Interviewer: The target is a DUF7674 domain-containing protein from Bacillales, with this sequence: MMNLIYKNIVQEMLKIIPQLLPFYEKELEDLWIKEGEIPPHVAFGNILNPFLMNQLQKQQLTIEDEQLLVRIFIFLENMALSNDVEIRNVVCVTVMARIGDDINVLKNALKYVGNETRRLSREVETLYGRKVNLNILQ

The starting minibinder is: MSEEEKEREKEIEELKEAIKELMELFDYIFRNPELLGDITPREVMDLYTQIAEALKNRVLELMAQ

A model of the two together, with the target as the first chain:
């Protein structure tokens, strides 16, 4: 695993999930950003999260869809294992918080979620008081 | 270019810079959540989205003039 640094985490996301690159570039264009990058919480919240929610809502996943979800959640687990609390917080309050908005999406995600990502999910669900979600995260 | 067109172009550029500053501000807030008291991270993202959309729509409105 590459050494994850908060300032570089969006570029790492795009390397690991190249399917996001067209969405990221469209967002840069839509916001007239010619120089610089979209910061981590905004990029994960507005680029990764809609993609993830769509994938996790599918009734049938192809083998390619499954492999992509495995790869995404391995990346999130590496972020969750980071010594940098700022990186862990992206997983906790941005990614897993959004997944937890829909209990069926959260259920579907559990197949892919690693141990530290699951712990961060429990943390944010505790913060939000979503007790039904906490029951399925046990 | 007329003076009116120059003022519109200036406003457009100021709004584009405001969008960039908004993103940096909200990323800072996510990194320092104690600043928000009882406001949740979900509420913060919703607020960001609403403000960013309003600014984007104003730019589009000015571009259409």
């Amino acid at each position: 695993m590459m050494n994850l640094i908060y300032k570089n985490i969006v570029q790492e996301m795009l390397k690991i999930i190249p399917q996001l690159l067209p969405f990221y570039e469209k967002e840069l264009e839509d916001l007239w950003i010619k120089e610089g990058e979209i910061p981590p919480h905004v990029a994960f919240g507005n680029i990764l999260n809609p993609f993830l929610m769509n994938q996790l809502q599918k009734q049938q996943l192809t083998i390619e869809d499954e492999q992509l979800l495995v790869r995404i959640f391995i990346f999130l687990e590496n972020m969750a294992l980071s010594n940098d609390v700022e990186i862990r917080n992206v997983v906790c309050v941005t990614v897993m918080a959004r997944i937890g908005d829909d209990i069926n999406v959260l259920k579907n995600a559990l197949k892919y979620v690693g141990n530290e990502t699951r712990r961060l999910s429990r943390e944010v669900e505790t913060l939000y008081g979503r007790k039904v979600n906490l029951n399925i995260l046990q | 270019m007329s003076e009116e067109e120059k003022e519109r172009e200036k406003e457009i550029e100021e709004l584009k810079e405001a969008i960039k500053e908004l993103m940096e501000l909200f990323d800072y807030i996510f990194r320092n959540p104690e600043l928000l008291g009882d406001i949740t991270p979900r509420e913060v993202m919703d607020l960001y989205t609403q403000i960013a959309e309003a600014l984007k729509n104003r730019v589009l409105e000015l571009m259409a003039q």

Every structure and binding outcome here is a computed prediction, and none is measured.

The first step is T49N, in the binder's second helix. What happens?

Designer: The modelled interface improves. Threonine only grazes target N46, whereas asparagine forms a hydrogen bond with it, probably because its amide reaches farther. Binder M45 also settles against N46, and binder R42 against target R98. This variant becomes the reference, the design that subsequent mutations build on and are compared with.

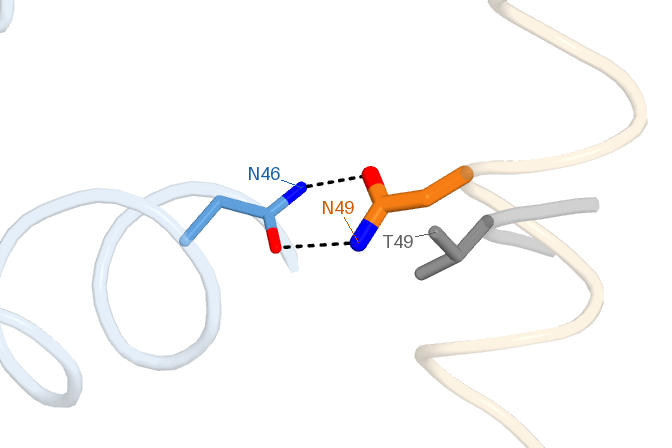
T49N beside target N46, with the old side chain in gray, the new one in orange and the target in blue. In every panel, a dashed line is a polar contact in that particular model; the discussion ignores those that don't recur across predictions.

Interviewer: What about R31L, in the first helix?

Designer: It is predicted to diminish binding. Leucine still lies against target Y6 and E86, but it cannot form the salt bridge that arginine makes with E86 in the starting design. That charge pairing likely matters, and the arginine stays.

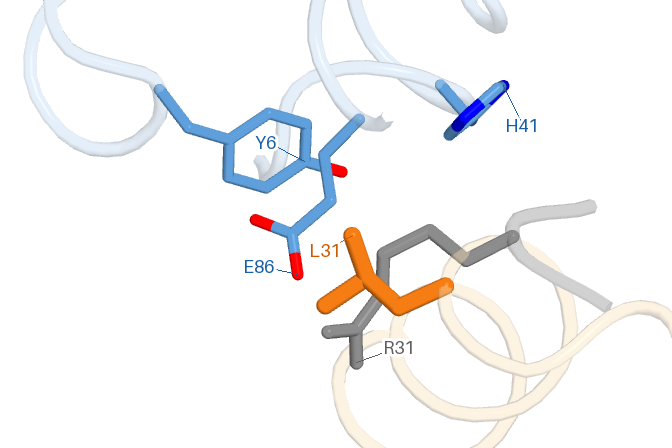
R31L with target Y6, H41 and E86.

Interviewer: And K16F in the first helix, together with I39V in the loop?

Designer: The pair is predicted to be deleterious, so neither is kept. Phenylalanine rests against target W32, as lysine does. The shorter valine gives up a faint contact with target Y128, and binder M45 loses its packing against target N46. Either mutation could be responsible.

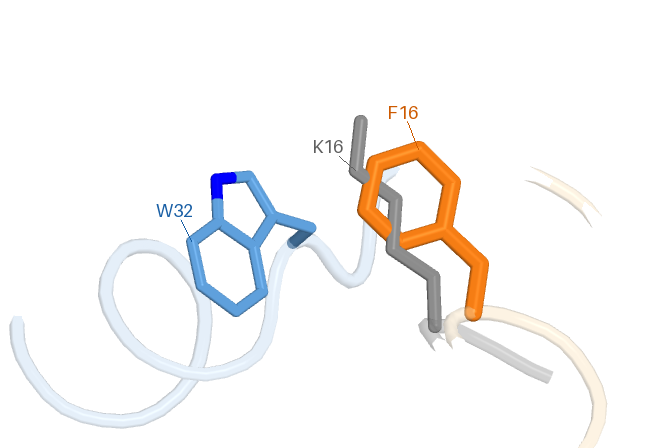
K16F next to target W32.

Interviewer: Suppose K16F comes with F30R instead, also in the first helix?

Designer: The modelled interface deteriorates sharply. The binder can no longer be placed reliably, so there are no new contacts to interpret. In the reference, binder F30 leans on target H41, and a charged arginine may suit that spot poorly, although its effect can't be separated from that of K16F. Both are dropped.

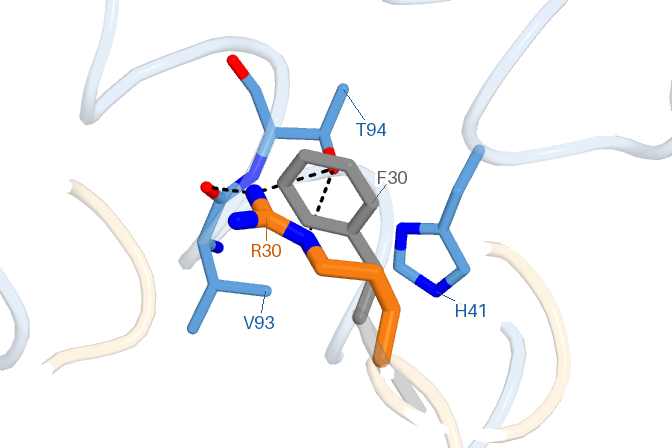
F30R with target H41, V93 and T94.

Interviewer: How does K16R fare on its own?

Designer: Predicted binding diminishes, and lysine is retained. Arginine keeps the contact with target W32 and adds a hydrogen bond to its backbone, but it also runs up against target K34. Repulsion between those positive charges may outweigh the new bond. The packing of binder M45 on target N46 is lost too.

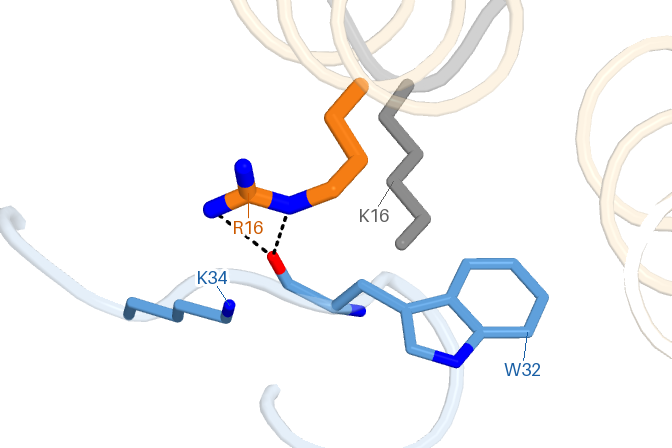
K16R with target W32 and K34.

Interviewer: Back in the loop, what does I39M do?

Designer: It is predicted to boost binding, and it joins T49N in the reference. The local contacts don't explain why, since methionine, like isoleucine, only brushes target Y128. Elsewhere, the backbone of binder F30 gains a hydrogen bond to target N89, so the effect may be indirect, through how the loop and the neighboring helix sit.

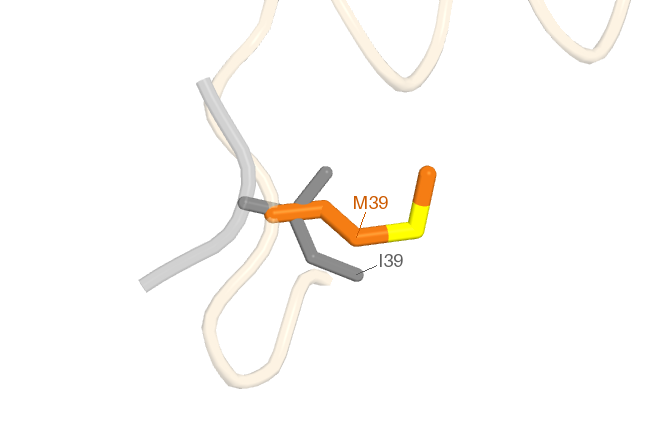
I39M, with no target residue near enough to be drawn.

Interviewer: And L60I, toward the end of the second helix?

Designer: That is predicted to be neutral. Both side chains touch target W32, which seems to accept either branching pattern from a hydrophobic residue of this size. The reference keeps leucine.

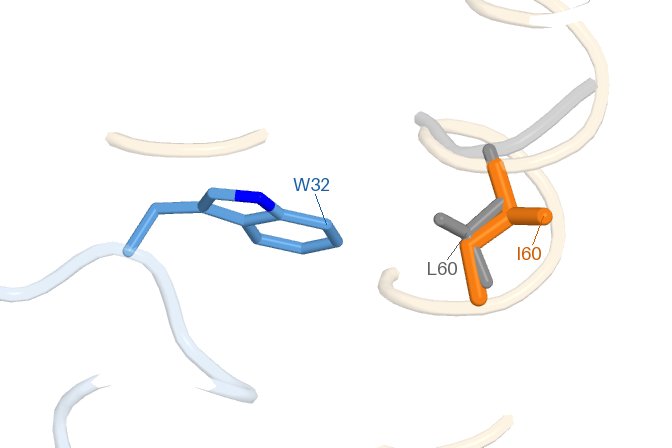
L60I beside target W32.

Interviewer: What comes of I19Y, in the first helix?

Designer: It is predicted to be strongly deleterious. Isoleucine contacts both L31 and W32 of the target, while tyrosine holds on to L31 alone. The long ring with its polar tip probably fits badly where a compact aliphatic group can meet both residues. Isoleucine stays.

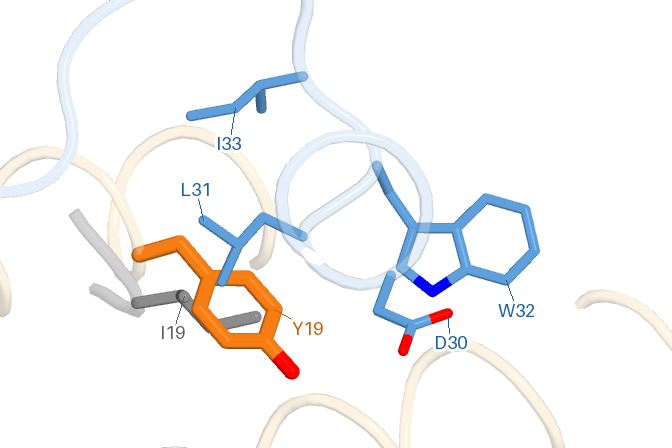
I19Y with target D30, L31, W32 and I33.

Interviewer: The next step combines K16D with R42H, near the start of the second helix. What is the result?

Designer: The modelled interface deteriorates badly, and both are discarded. Aspartate hardly reaches target W32. Histidine hydrogen-bonds to target R98, but arginine's salt bridge with target D101 is gone. Binder I19 also loses target W32, and binder R31 stops packing against target E86. Both the missing charge pair and the loosening around W32 are plausible causes.

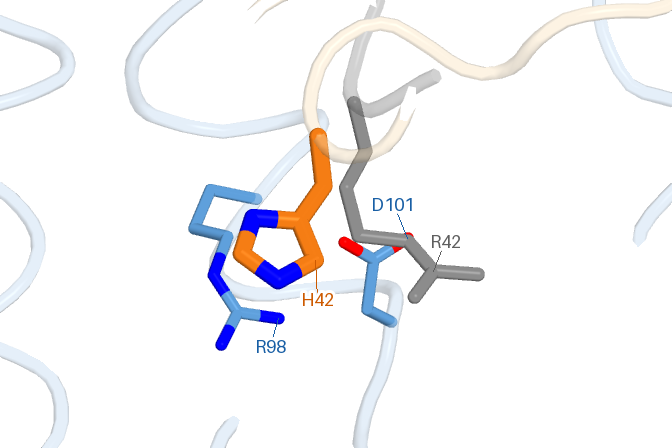
R42H with target R98 and D101.

Interviewer: Returning to position 49, how about N49Y?

Designer: The mutation is predicted to diminish binding. Tyrosine keeps a hydrogen bond to target N46, packs against it, and adds another bond to the backbone of target G45, so the contacts alone don't account for the result. Perhaps the ring is awkward to accommodate, making asparagine a useful middle size between threonine and tyrosine. It remains in the reference.

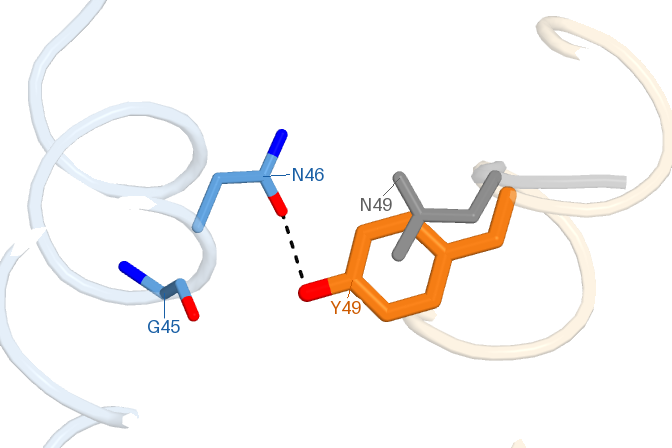
N49Y with target G45 and N46.

Interviewer: What about M45F and V59L, both in the second helix?

Designer: Together they are predicted to be highly deleterious. Phenylalanine presses against target H41, V42, G45 and N46, which methionine only skims in the current reference. Leucine still meets target W32, but binder I19 and K56 both lose that tryptophan. Extra bulk at either site may shift the helices, buying local contact at the expense of the wider fit. Neither is carried forward.

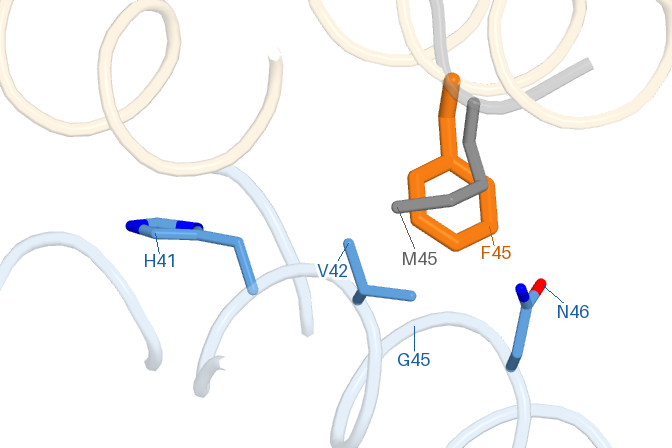
M45F with target H41, V42, G45 and N46.

Interviewer: And Y48F, on the same helix?

Designer: The modelled interface deteriorates, so tyrosine stays. Without its hydroxyl, the ring still sits on target V42, and the differences appear farther away. Binder D27 gains packing against target H41, but the binder loses the backbone bond from F30 to target N89 and the salt bridge from R42 to target D101. The hydroxyl may help set the binder's position, though no direct contact shows how.

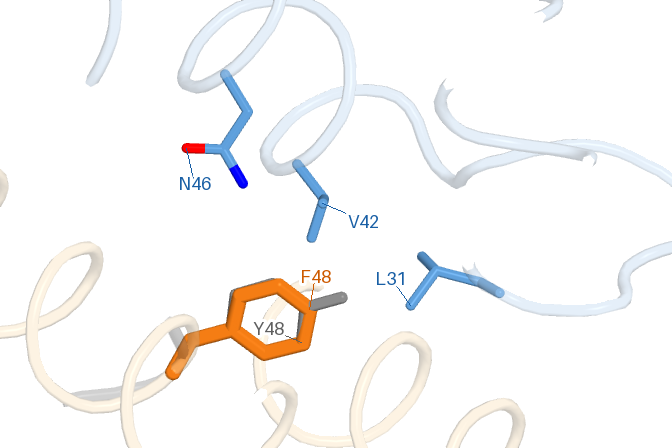
Y48F with target L31, V42 and N46.

Interviewer: What does V59T do?

Designer: Predicted binding is essentially unchanged. Threonine has nearly the shape of valine and maintains the contact with target W32, which suggests that a little polarity is tolerated if the size is preserved. The reference retains valine.

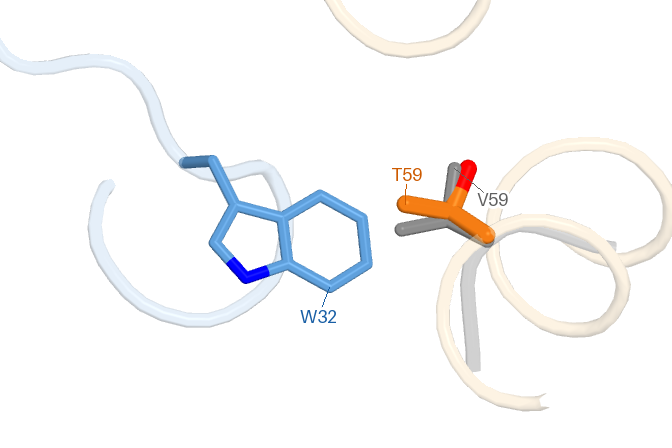
V59T beside target W32.

Interviewer: How about M23E, in the first helix?

Designer: This one is predicted to be deleterious and is set aside. Methionine spans I33, I38 and P39 in a target loop, whereas glutamate keeps only P39. A carboxylate is probably a poor partner for that hydrophobic patch, because pulling a charge out of water is costly.

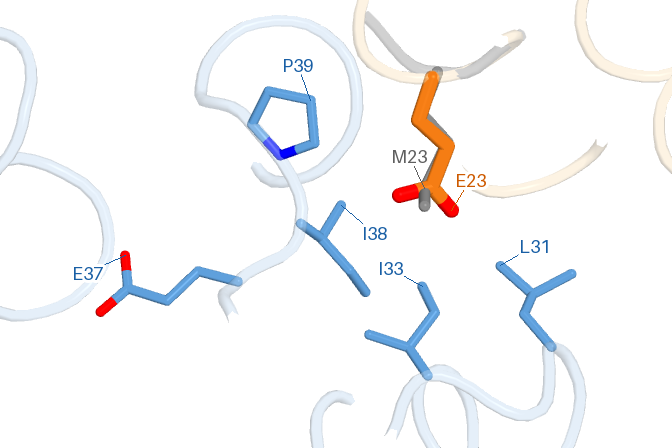
M23E with target L31, I33, E37, I38 and P39.

Interviewer: And P33A, in the binder's loop?

Designer: The prediction is neutral. Proline has only a glancing contact with target N89, and alanine has no consistent target contact, while binder D27 picks up packing against target H41. The position appears to contribute little directly, and proline is left in place.

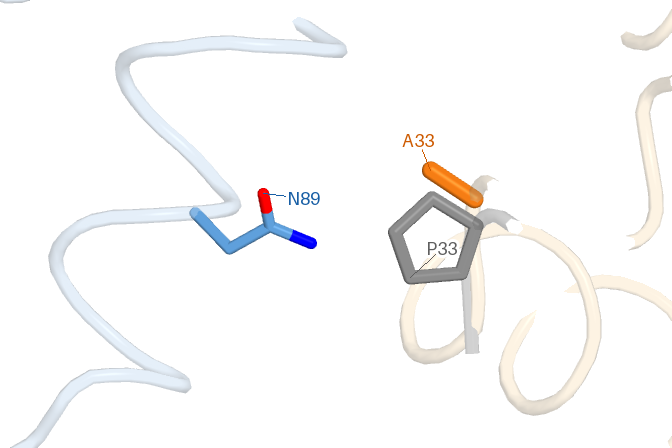
P33A near target N89.

Interviewer: What happens with V59W?

Designer: It is predicted to diminish binding greatly. The new tryptophan touches target W32, but binder I19, L60 and M63 all lose their hold on that residue. One large ring seems to displace several smaller partners, which fits with the valine-sized threonine being tolerated. Valine stays.

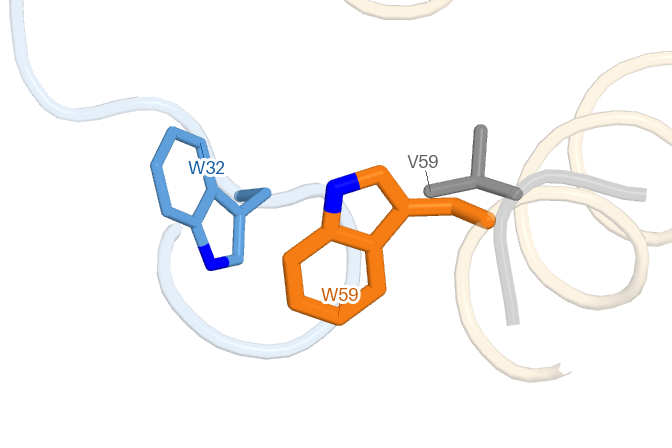
V59W beside target W32.

Interviewer: And F30L in the first helix, with L36F in the loop?

Designer: The modelled interface improves, and both enter the reference. Leucine preserves the packing against target H41 and the backbone hydrogen bond to target N89. Position 36 only brushes target Y128, before and after. Binder D27 gains packing on H41, but that also happens with Y48F and P33A without a net benefit. The contacts offer no clear explanation, and neither mutation can be credited alone.

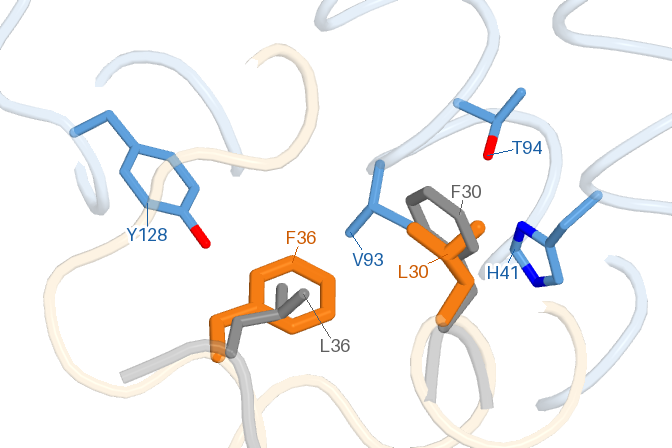
F30L and L36F with target H41, V93, T94 and Y128.

Interviewer: Which design comes out best overall?

Designer: The one carrying F30L, L36F, I39M and T49N. Its interface is confidently modelled, and it is predicted to bind far better than the start. Its sequence is: MSEEEKEREKEIEELKEAIKELMELFDYILRNPELFGDMTPREVMDLYNQIAEALKNRVLELMAQ

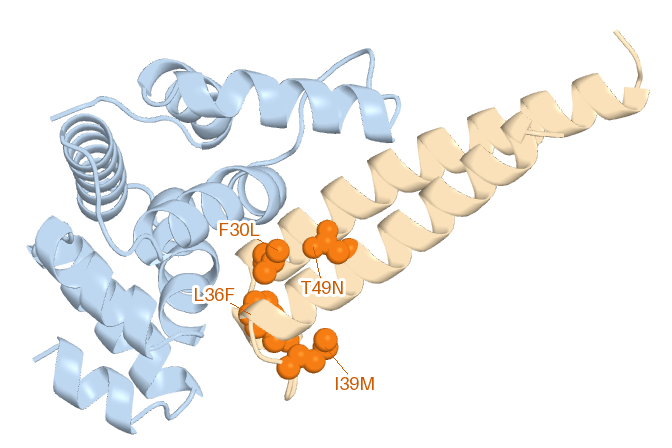
The whole final complex, with the target in pale blue, the binder in pale orange and the side chains that differ from the start as orange spheres.

Interviewer: So what does this target want from a binder?

Designer: The predictions favor surrounding target W32 with binder K16, I19, K56, V59, L60 and M63, all of which offer aliphatic surface to its ring. Threonine is tolerated at 59 and isoleucine at 60. Nearby, they favor hydrophobic M23 against the target's I33, I38 and P39, and binder M45 and Y48 against target V42.

Among polar contacts, the favored arrangement pairs binder N49 with target N46, and binder D27 with target Y6 and the backbone of target H41. Binder arginines 31 and 42 form salt bridges with target E86 and D101, respectively. Around the binder's loop, the predictions prefer M39, and L30 together with F36. Binder T40 and P41 cover target Y128, although neither they nor D27 are varied here.

The predictions argue against large aromatics at binder positions 19, 49 and 59, glutamate at 23, and arginine at 16 beside target K34. They also disfavor swapping the arginine at 31 for leucine or removing the hydroxyl at 48. Arginine at 30, histidine at 42 and phenylalanine at 45 are suspect, but appear only in pairs. Above all, they favor side chains that fit without pushing the rest of the binder off target W32.